Interviewer: The binder covers a patch of helices and strands on a DUF5063 domain-containing protein from Planococcus, and starts as a 70-residue minibinder.

Target sequence: MRSKEVRAFVTTATTYCDFIDSHISFEEKENLSKLLKSLSQLYAKALELPEVEPKEEHSIDLKFPLPKVEFKSYNVYLEIFNPYCDTTPVKGCLEDDITDIYSEIKKGLILYEHGHELEAVWHWKFGLKMHWGEHATSAIRALQSIKSC

Starting binder: EEEYYYEYERLRSRAYRFIFAFLRNRDHLTRAERRYYRDEFRRMYRRFYHNPEFRELALLLLLLRLLFRR

Predicted structure:
Amino acid sequence: MRSKEVRAFVTTATTYCDFIDSHISFEEKENLSKLLKSLSQLYAKALELPEVEPKEEHSIDLKFPLPKVEFKSYNVYLEIFNPYCDTTPVKGCLEDDITDIYSEIKKGLILYEHGHELEAVWHWKFGLKMHWGEHATSAIRALQSIKSC
Amino acid sequence: EEEYYYEYERLRSRAYRFIFAFLRNRDHLTRAERRYYRDEFRRMYRRFYHNPEFRELALLLLLLRLLFRR
């Protein structure tokens, strides 16, 4: 199925992964601003993805290299992990956030490219809820905060 | 030294929260959702099992594999 929302997400996801693959260091504020924009677009488009049910299909355990990204002094930040439940700050890490998001998005892109389109959309939507969505919102908050430093 | 400790504690904290999300919802997961968690636990184990700082986490991940036997 190739809904408008799925096509838009695939384009945005491909752009995100290509951007991350082309950059090694995010120390310059221009690159951090571009990253903030890319993550915000990715998150917003993911929210528009339809809820789908995957077919019963054979799944391949795909391996691919993870990007190396560097944030230097901006890498570690403080956050309240769940603002409705937690009161103690924890350390967040932009390298961890970007790498985990990349991994989840790339898995779906590989499934999509191999014709497993429902499985890809399901993977992105479920992962948004249970995994990479937290990384994205934490990273967006951290990146926005760099402007105030 | 302090950056080293913060890195490991951060990774453990995120891993445990992910595991607890699984455990809270375990009885309500679809087959696809169970496969998602199984694959992620295997990935986490491969990431951590060689590092003694993650011994408890690695053991927990091994025990969780028993929940996917069928």
């Amino acid at each position: 199925m190739r809904s408008k929302e799925v096509r838009a997400f695939v384009t945005t996801a491909t752009t995100y992964c290509d951007f991350i693959d082309s950059h090694i260091s995010f120390e310059e504020k221009e690159n951090l601003s571009k990253l903030l924009k890319s993550l915000s677009q990715l998150y917003a488009k993911a929210l528009e993805l339809p809820e789908v049910e995957p077919k019963e299909e054979h799944s391949i355990d795909l391996k691919f290299p993870l990007p190396k990204v560097e944030f230097k002094s901006y890498n570690v930040y403080l956050e309240i992990f769940n603002p409705y439940c937690d009161t103690t700050p924890v350390k967040g890490c932009l390298e961890d956030d970007i790498t985990d998001i990349y991994s989840e998005i790339k898995k779906g892109l590989i499934l999509y490219e191999h014709g497993h389109e429902l499985e890809a959309v399901w993977h992105w939507k479920f992962g948004l809820k249970m995994h990479w969505g937290e990384h994205a919102t934490s990273a967006i908050r951290a990146l926005q905060s760099i402007k105030s430093c | 030294e302090e950056e080293y400790y913060y890195e490991y504690e951060r990774l453990r904290s995120r891993a445990y929260r992910f595991i607890f999300a699984f455990l809270r919802n375990r009885d309500h997961l679809t087959r696809a959702e169970r496969r998602y968690y199984r694959d992620e636990f295997r990935r986490m184990y491969r990431r951590f099992y060689h590092n003694p700082e993650f011994r408890e986490l690695a053991l927990l991940l091994l025990l969780l594999r028993l929940l996917f036997r069928r």

What is that surface like?

Designer: It mixes acidic and aromatic side chains. Binder helix 1 lies across target F81, K91, D96 and H135, while helix 2 covers E104, W122 and F126. Every structure and binding effect here is a computed prediction, not a measurement.

Interviewer: Edits are always to the binder, and the partners we name are the target's. L11 rests against D96. Does L11M weaken binding?

Designer: No, predicted binding looks unaffected, so the start remains the baseline. Methionine only grazes D96, and neither greasy side chain can hydrogen-bond well with it.

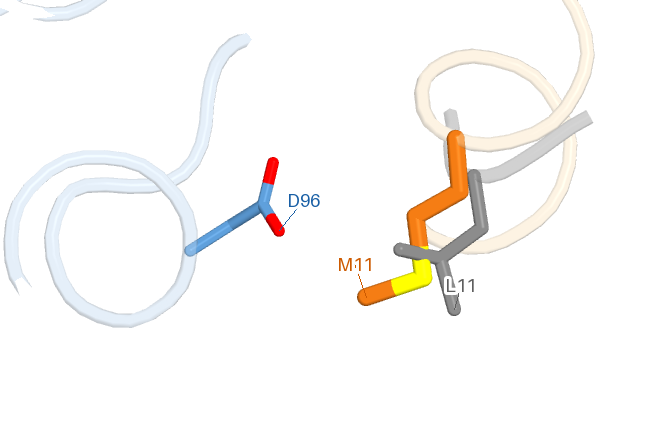
L11M beside target D96, with the old side chain gray, the new one orange and target residues blue. Dashes in these pictures mark polar contacts in a single prediction; some don't hold up in repeat predictions, and the text doesn't count them.

Interviewer: R14 forms salt bridges with E79, D96 and D97 and hydrogen-bonds to H135. E40 pairs with K107 but sits near acidic E104. Any penalty from R14I+E40P?

Designer: Yes, a large predicted penalty, with no reliable placement on the target. Isoleucine cannot replace those salt bridges, and proline may disrupt helix 2. Either could be responsible.

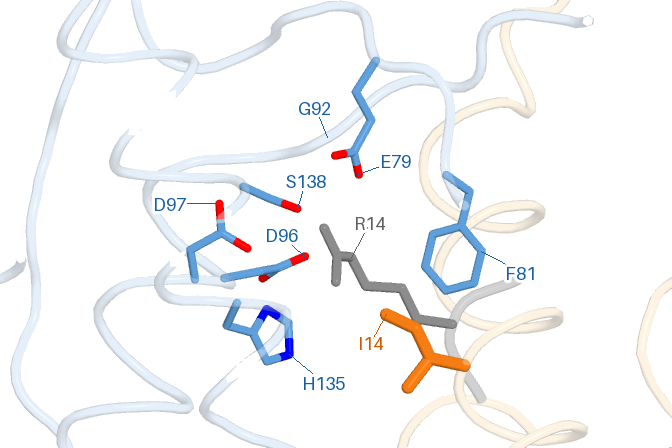
R14I near target E79, D96, D97 and H135.

Interviewer: R31 has no steady partner, while E33 lies against W122 and F126. Is R31A+E33R favourable?

Designer: No, it is predicted to be unfavourable. The binder's position becomes uncertain, so contacts cannot tell us why.

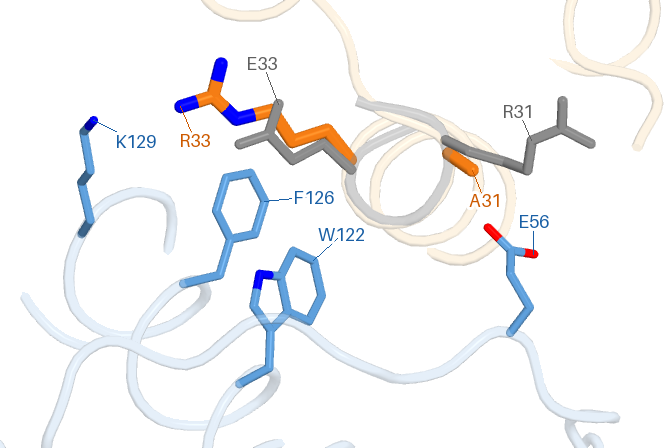
R31A+E33R laid onto the baseline pose, near target W122 and F126.

Interviewer: R10 lies along K91, G92 and C93. Does R10Y weaken binding?

Designer: No, it strengthens predicted binding and becomes the baseline. Tyrosine covers V90, K91 and G92. A flat ring probably suits this strand, where glycine leaves the backbone exposed.

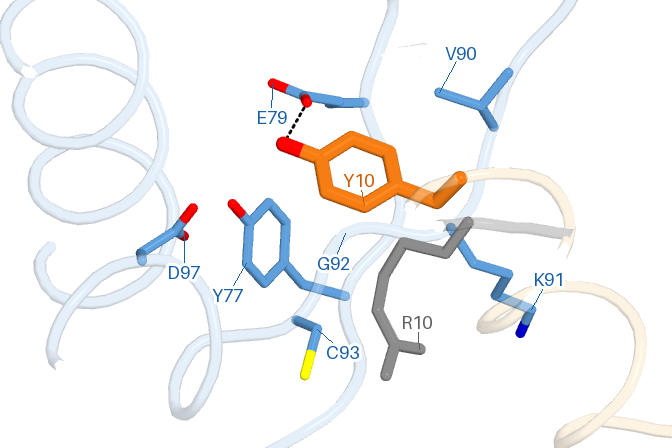
R10Y beside target V90, K91 and G92.

Interviewer: In this baseline, R14 leans on H135 and R31 pairs with E57. Any penalty from R14T+R31H?

Designer: Yes, a predicted penalty. Threonine scarcely reaches D96 and H135, and histidine hydrogen-bonds to E57 without the salt bridge. Both losses may matter.

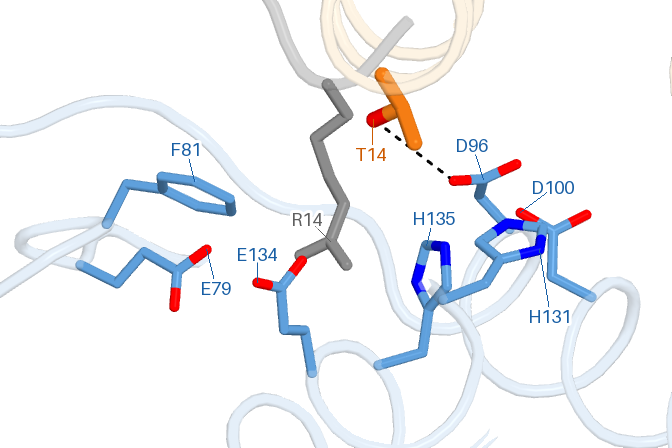
R14T near target D96 and H135.

Interviewer: Y6 touches K91, and D39 forms a salt bridge with K107. Is Y6D+D39E favourable?

Designer: It is predicted to be neutral, and the baseline stays. E39 keeps the bridge. D6 has no steady partner, but binder Y5 moves against K91, perhaps compensating.

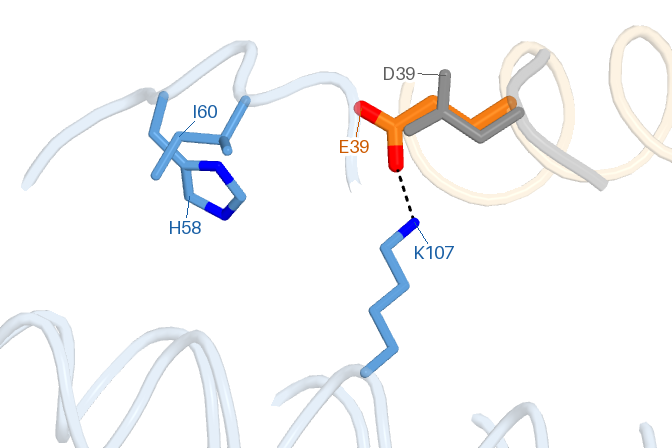
D39E beside target K107.

Interviewer: E7 touches V76, A32 touches W122, and E33 meets W122 and F126. Does E7K+A32L+E33M weaken binding?

Designer: Yes, greatly in the prediction, and no dependable pose emerges. Leucine might crowd W122, but the three edits cannot be separated.

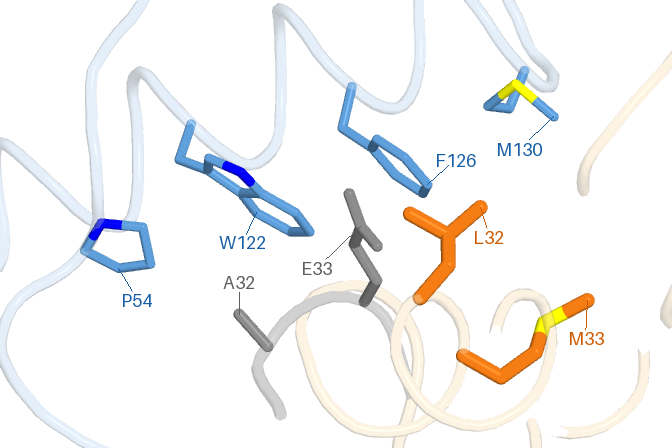
A32L+E33M laid onto the baseline pose, near target W122 and F126.

Interviewer: F22 makes no lasting target contact. Any penalty from F22Y?

Designer: None predicted, and no bonus, so it is not kept. Binder A32 picks up P54, but the tyrosine stays clear of the target, probably leaving its hydroxyl little to do.

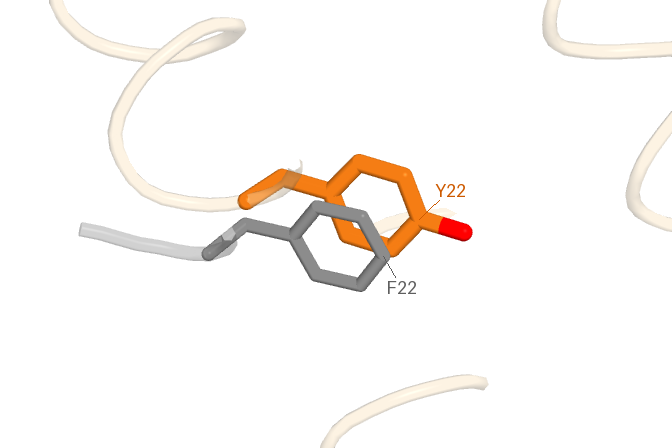
F22Y, with no target residue close enough to draw.

Interviewer: R35 rests on E57. Is R35Q favourable?

Designer: It is computed to be neutral, leaving the baseline unchanged. Glutamine hydrogen-bonds to S59 instead, apparently an even trade.

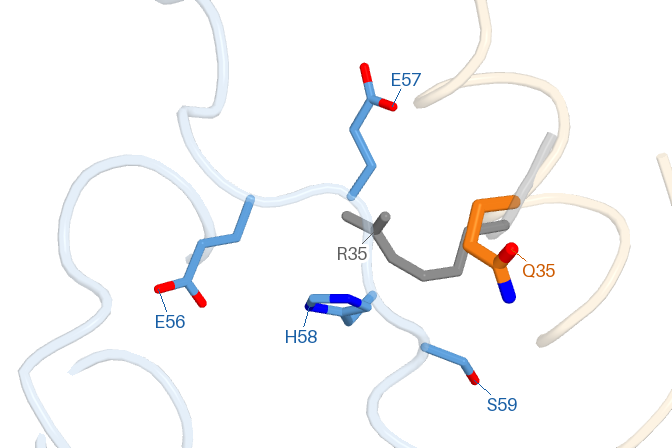
R35Q near target E57 and S59.

Interviewer: R14 contacts H135, and D39 pairs with K107. Does R14V+D39Q weaken binding?

Designer: Yes, the prediction says it does, and the pose is unresolved. Glutamine removes a charge, while valine, like isoleucine and threonine, may be too short at position 14. None of those three appears alone, though.

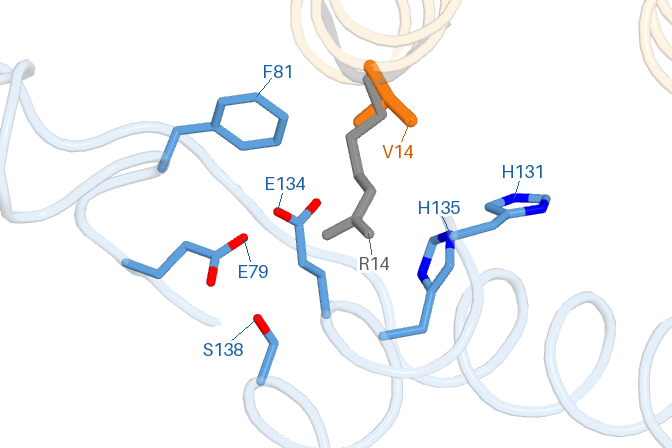
R14V near target F81, H131 and H135.

Interviewer: R31 pairs with E57, and D39 with K107. Any penalty from R31Y+D39V?

Designer: Yes, binding is expected to suffer. Tyrosine finds no steady partner, and valine touches D61. Two salt bridges disappear and binder R46 approaches the similarly charged K63, which together could explain it.

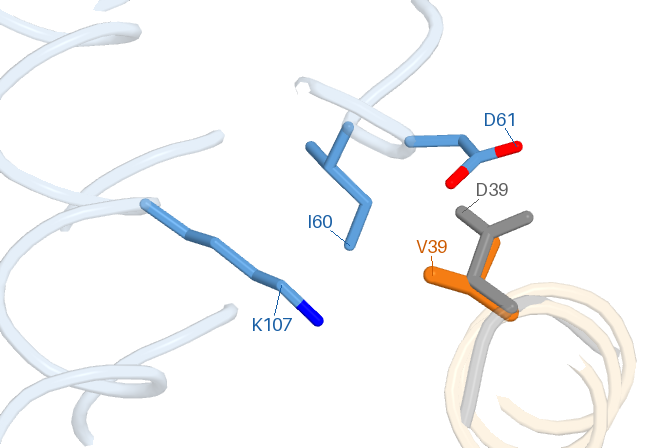
D39V near target D61 and K107.

Interviewer: F18 sits against H131, and D39 still pairs with K107. Is F18T+D39E favourable?

Designer: No, unfavourable as modelled. Neither new residue holds a contact, and binder R31 loses its bridge to E57, although R17 gains one to E134. The earlier tolerance of D39E casts suspicion on the small threonine, without isolating it.

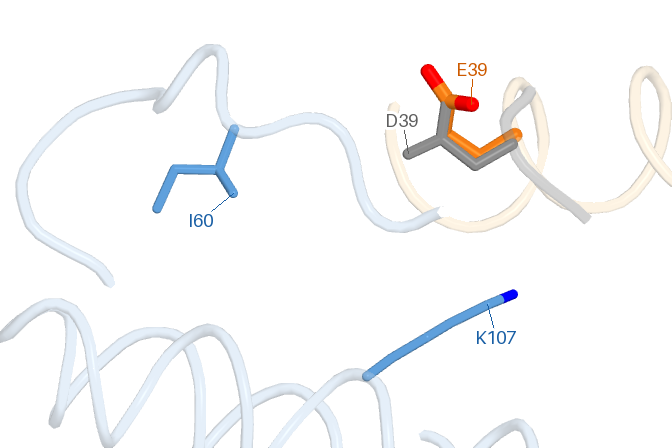
D39E near target I60 and K107.

Interviewer: E7 touches V76, and R47 bridges to D96 and D100. Does E7Q+R47F weaken binding?

Designer: Yes, predicted binding drops, with no trustworthy pose. Losing a positive charge beside two aspartates is a plausible cause, though E7Q may contribute.

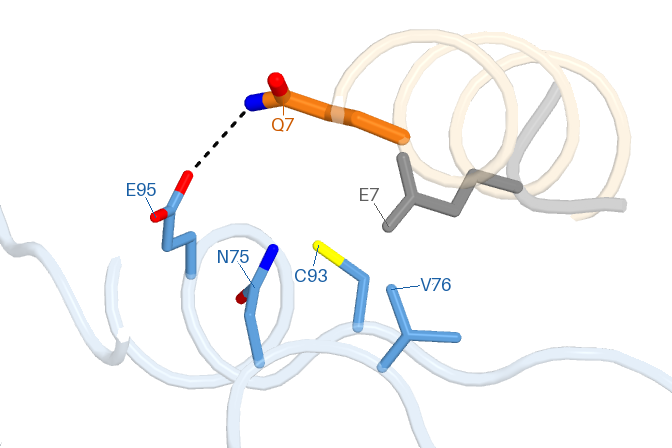
E7Q near target N75, V76 and E95.

Interviewer: S13 has no regular partner, and E40 sits close to E104. Any penalty from S13L+E40K?

Designer: None; it's a predicted bonus, and this becomes the baseline. Leucine reaches F81 and V90. Lysine bridges to D100 and E104 and hydrogen-bonds to H131, while binder R43 and R47 lose their bridges to D100. Added hydrophobic contact and repulsion turned into attraction may both help.

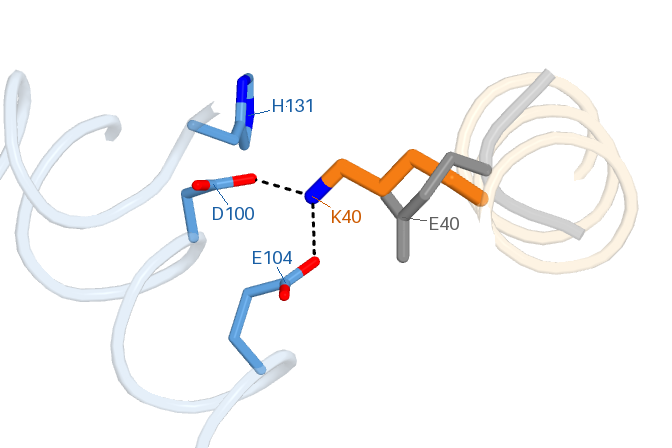
E40K beside target D100, E104 and H131.

Interviewer: E7 now hydrogen-bonds to N75 and touches V76 and C93, close to acidic E95. R14 bridges to E79 and E134 and touches F81 and H135. Is E7R+R14F favourable?

Designer: Yes, it is predicted to be favourable, and both edits carry forward. R7 bridges to E95 and D96, while F14 nestles among F81, H131, E134 and H135. Binder Y10 leaves K91 and gains Y77, D97 and H135, though R47 loses its bridge to D96. The pair seems to match charge to acids and a ring to rings, so position 14 need not be charged.

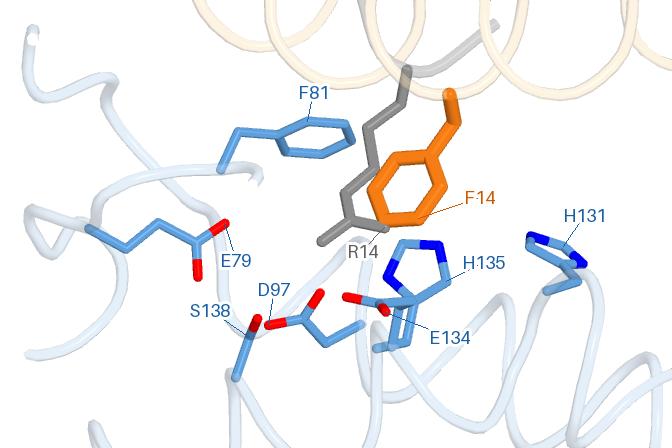
R14F among target F81, H131, E134 and H135.

Interviewer: F18 lies on M130 and H131, while L62 and R69 have no steady target contacts. Does F18L+L62R+R69S weaken binding?

Designer: No, modelled binding strengthens, giving a new baseline. Leucine keeps both partners, and R62 and S69 still have none. Binder E3 gains V76 and Y37 loses M130. These contacts don't explain the improvement.

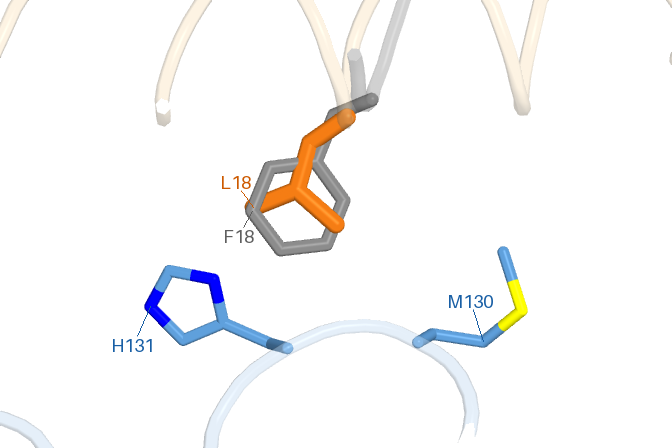
F18L beside target M130 and H131.

Interviewer: L11 still rests against D96. Any penalty from L11Q?

Designer: None; the prediction shows a gain, and it joins the baseline. Glutamine keeps the contact and adds a hydrogen bond to D96, while binder R7 settles against E95. An amide probably suits that carboxylate better than leucine does.

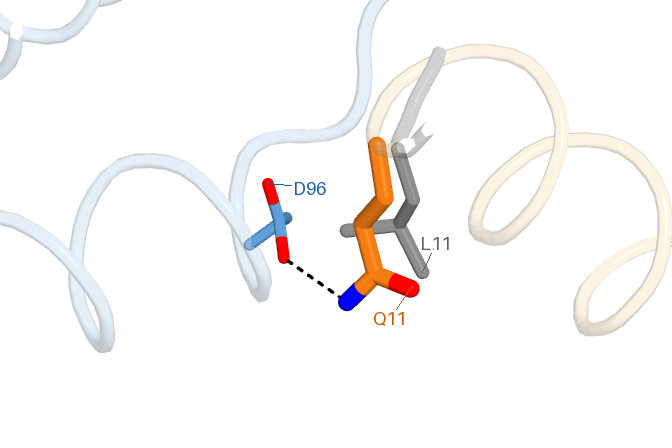
L11Q beside target D96.

Interviewer: Q11 touches and hydrogen-bonds to D96. Is Q11H favourable?

Designer: No, it is predicted to be unfavourable. Histidine keeps both interactions, so the bond alone is not enough. Binder R7 no longer lies against E95, hinting that the stiffer ring fits less well beside its neighbour.

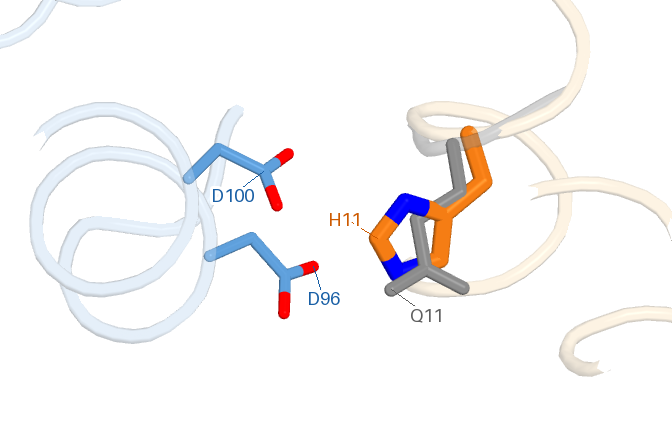
Q11H near target D96 and D100.

Interviewer: Which design comes out best overall?

Designer: The one carrying E7R+R10Y+L11Q+S13L+R14F+F18L+E40K+L62R+R69S. Its predicted binding is far better than the start's, and its interface is modelled with confidence.

Final binder: EEEYYYRYEYQRLFAYRLIFAFLRNRDHLTRAERRYYRDKFRRMYRRFYHNPEFRELALLLRLLRLLFSR

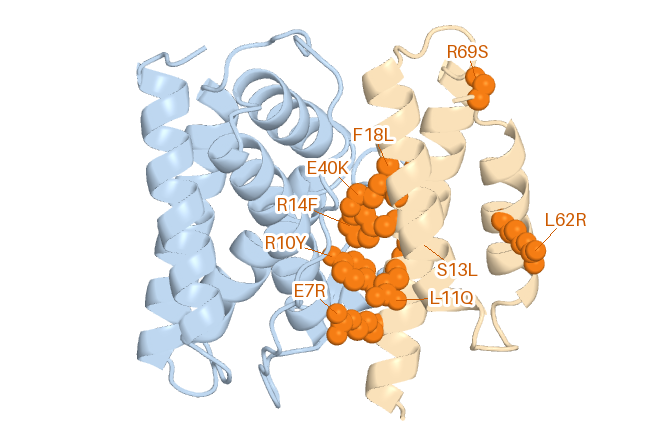
The final complex, with the target pale blue, the binder pale orange and side chains that differ from the start as orange spheres.

Interviewer: What does this target want from a binder?

Designer: On helix 1, the predictions favour aromatic rings at binder positions 10 and 14, over the target's strand at G92 and among F81, H131 and H135. Leucines at 13 and 18 cover F81, V90 and M130. The target's acids suit arginine at 7 beside E95 and D96, glutamine at 11 beside D96, and lysine at 40 beside E104. Only R10Y and L11Q show their predicted benefit alone.

On helix 2, the best design keeps A32, E33, Y36 and Y37 against the target's W122 and F126 patch, with R31 and R47 reaching E57 and D100.

The predictions discourage histidine at 11. With less certainty, because the edits come in groups, they also argue against short branched side chains at 14, threonine at 18, proline at 40, changing the residues that face target W122, and removing the charges at 31, 39 or 47.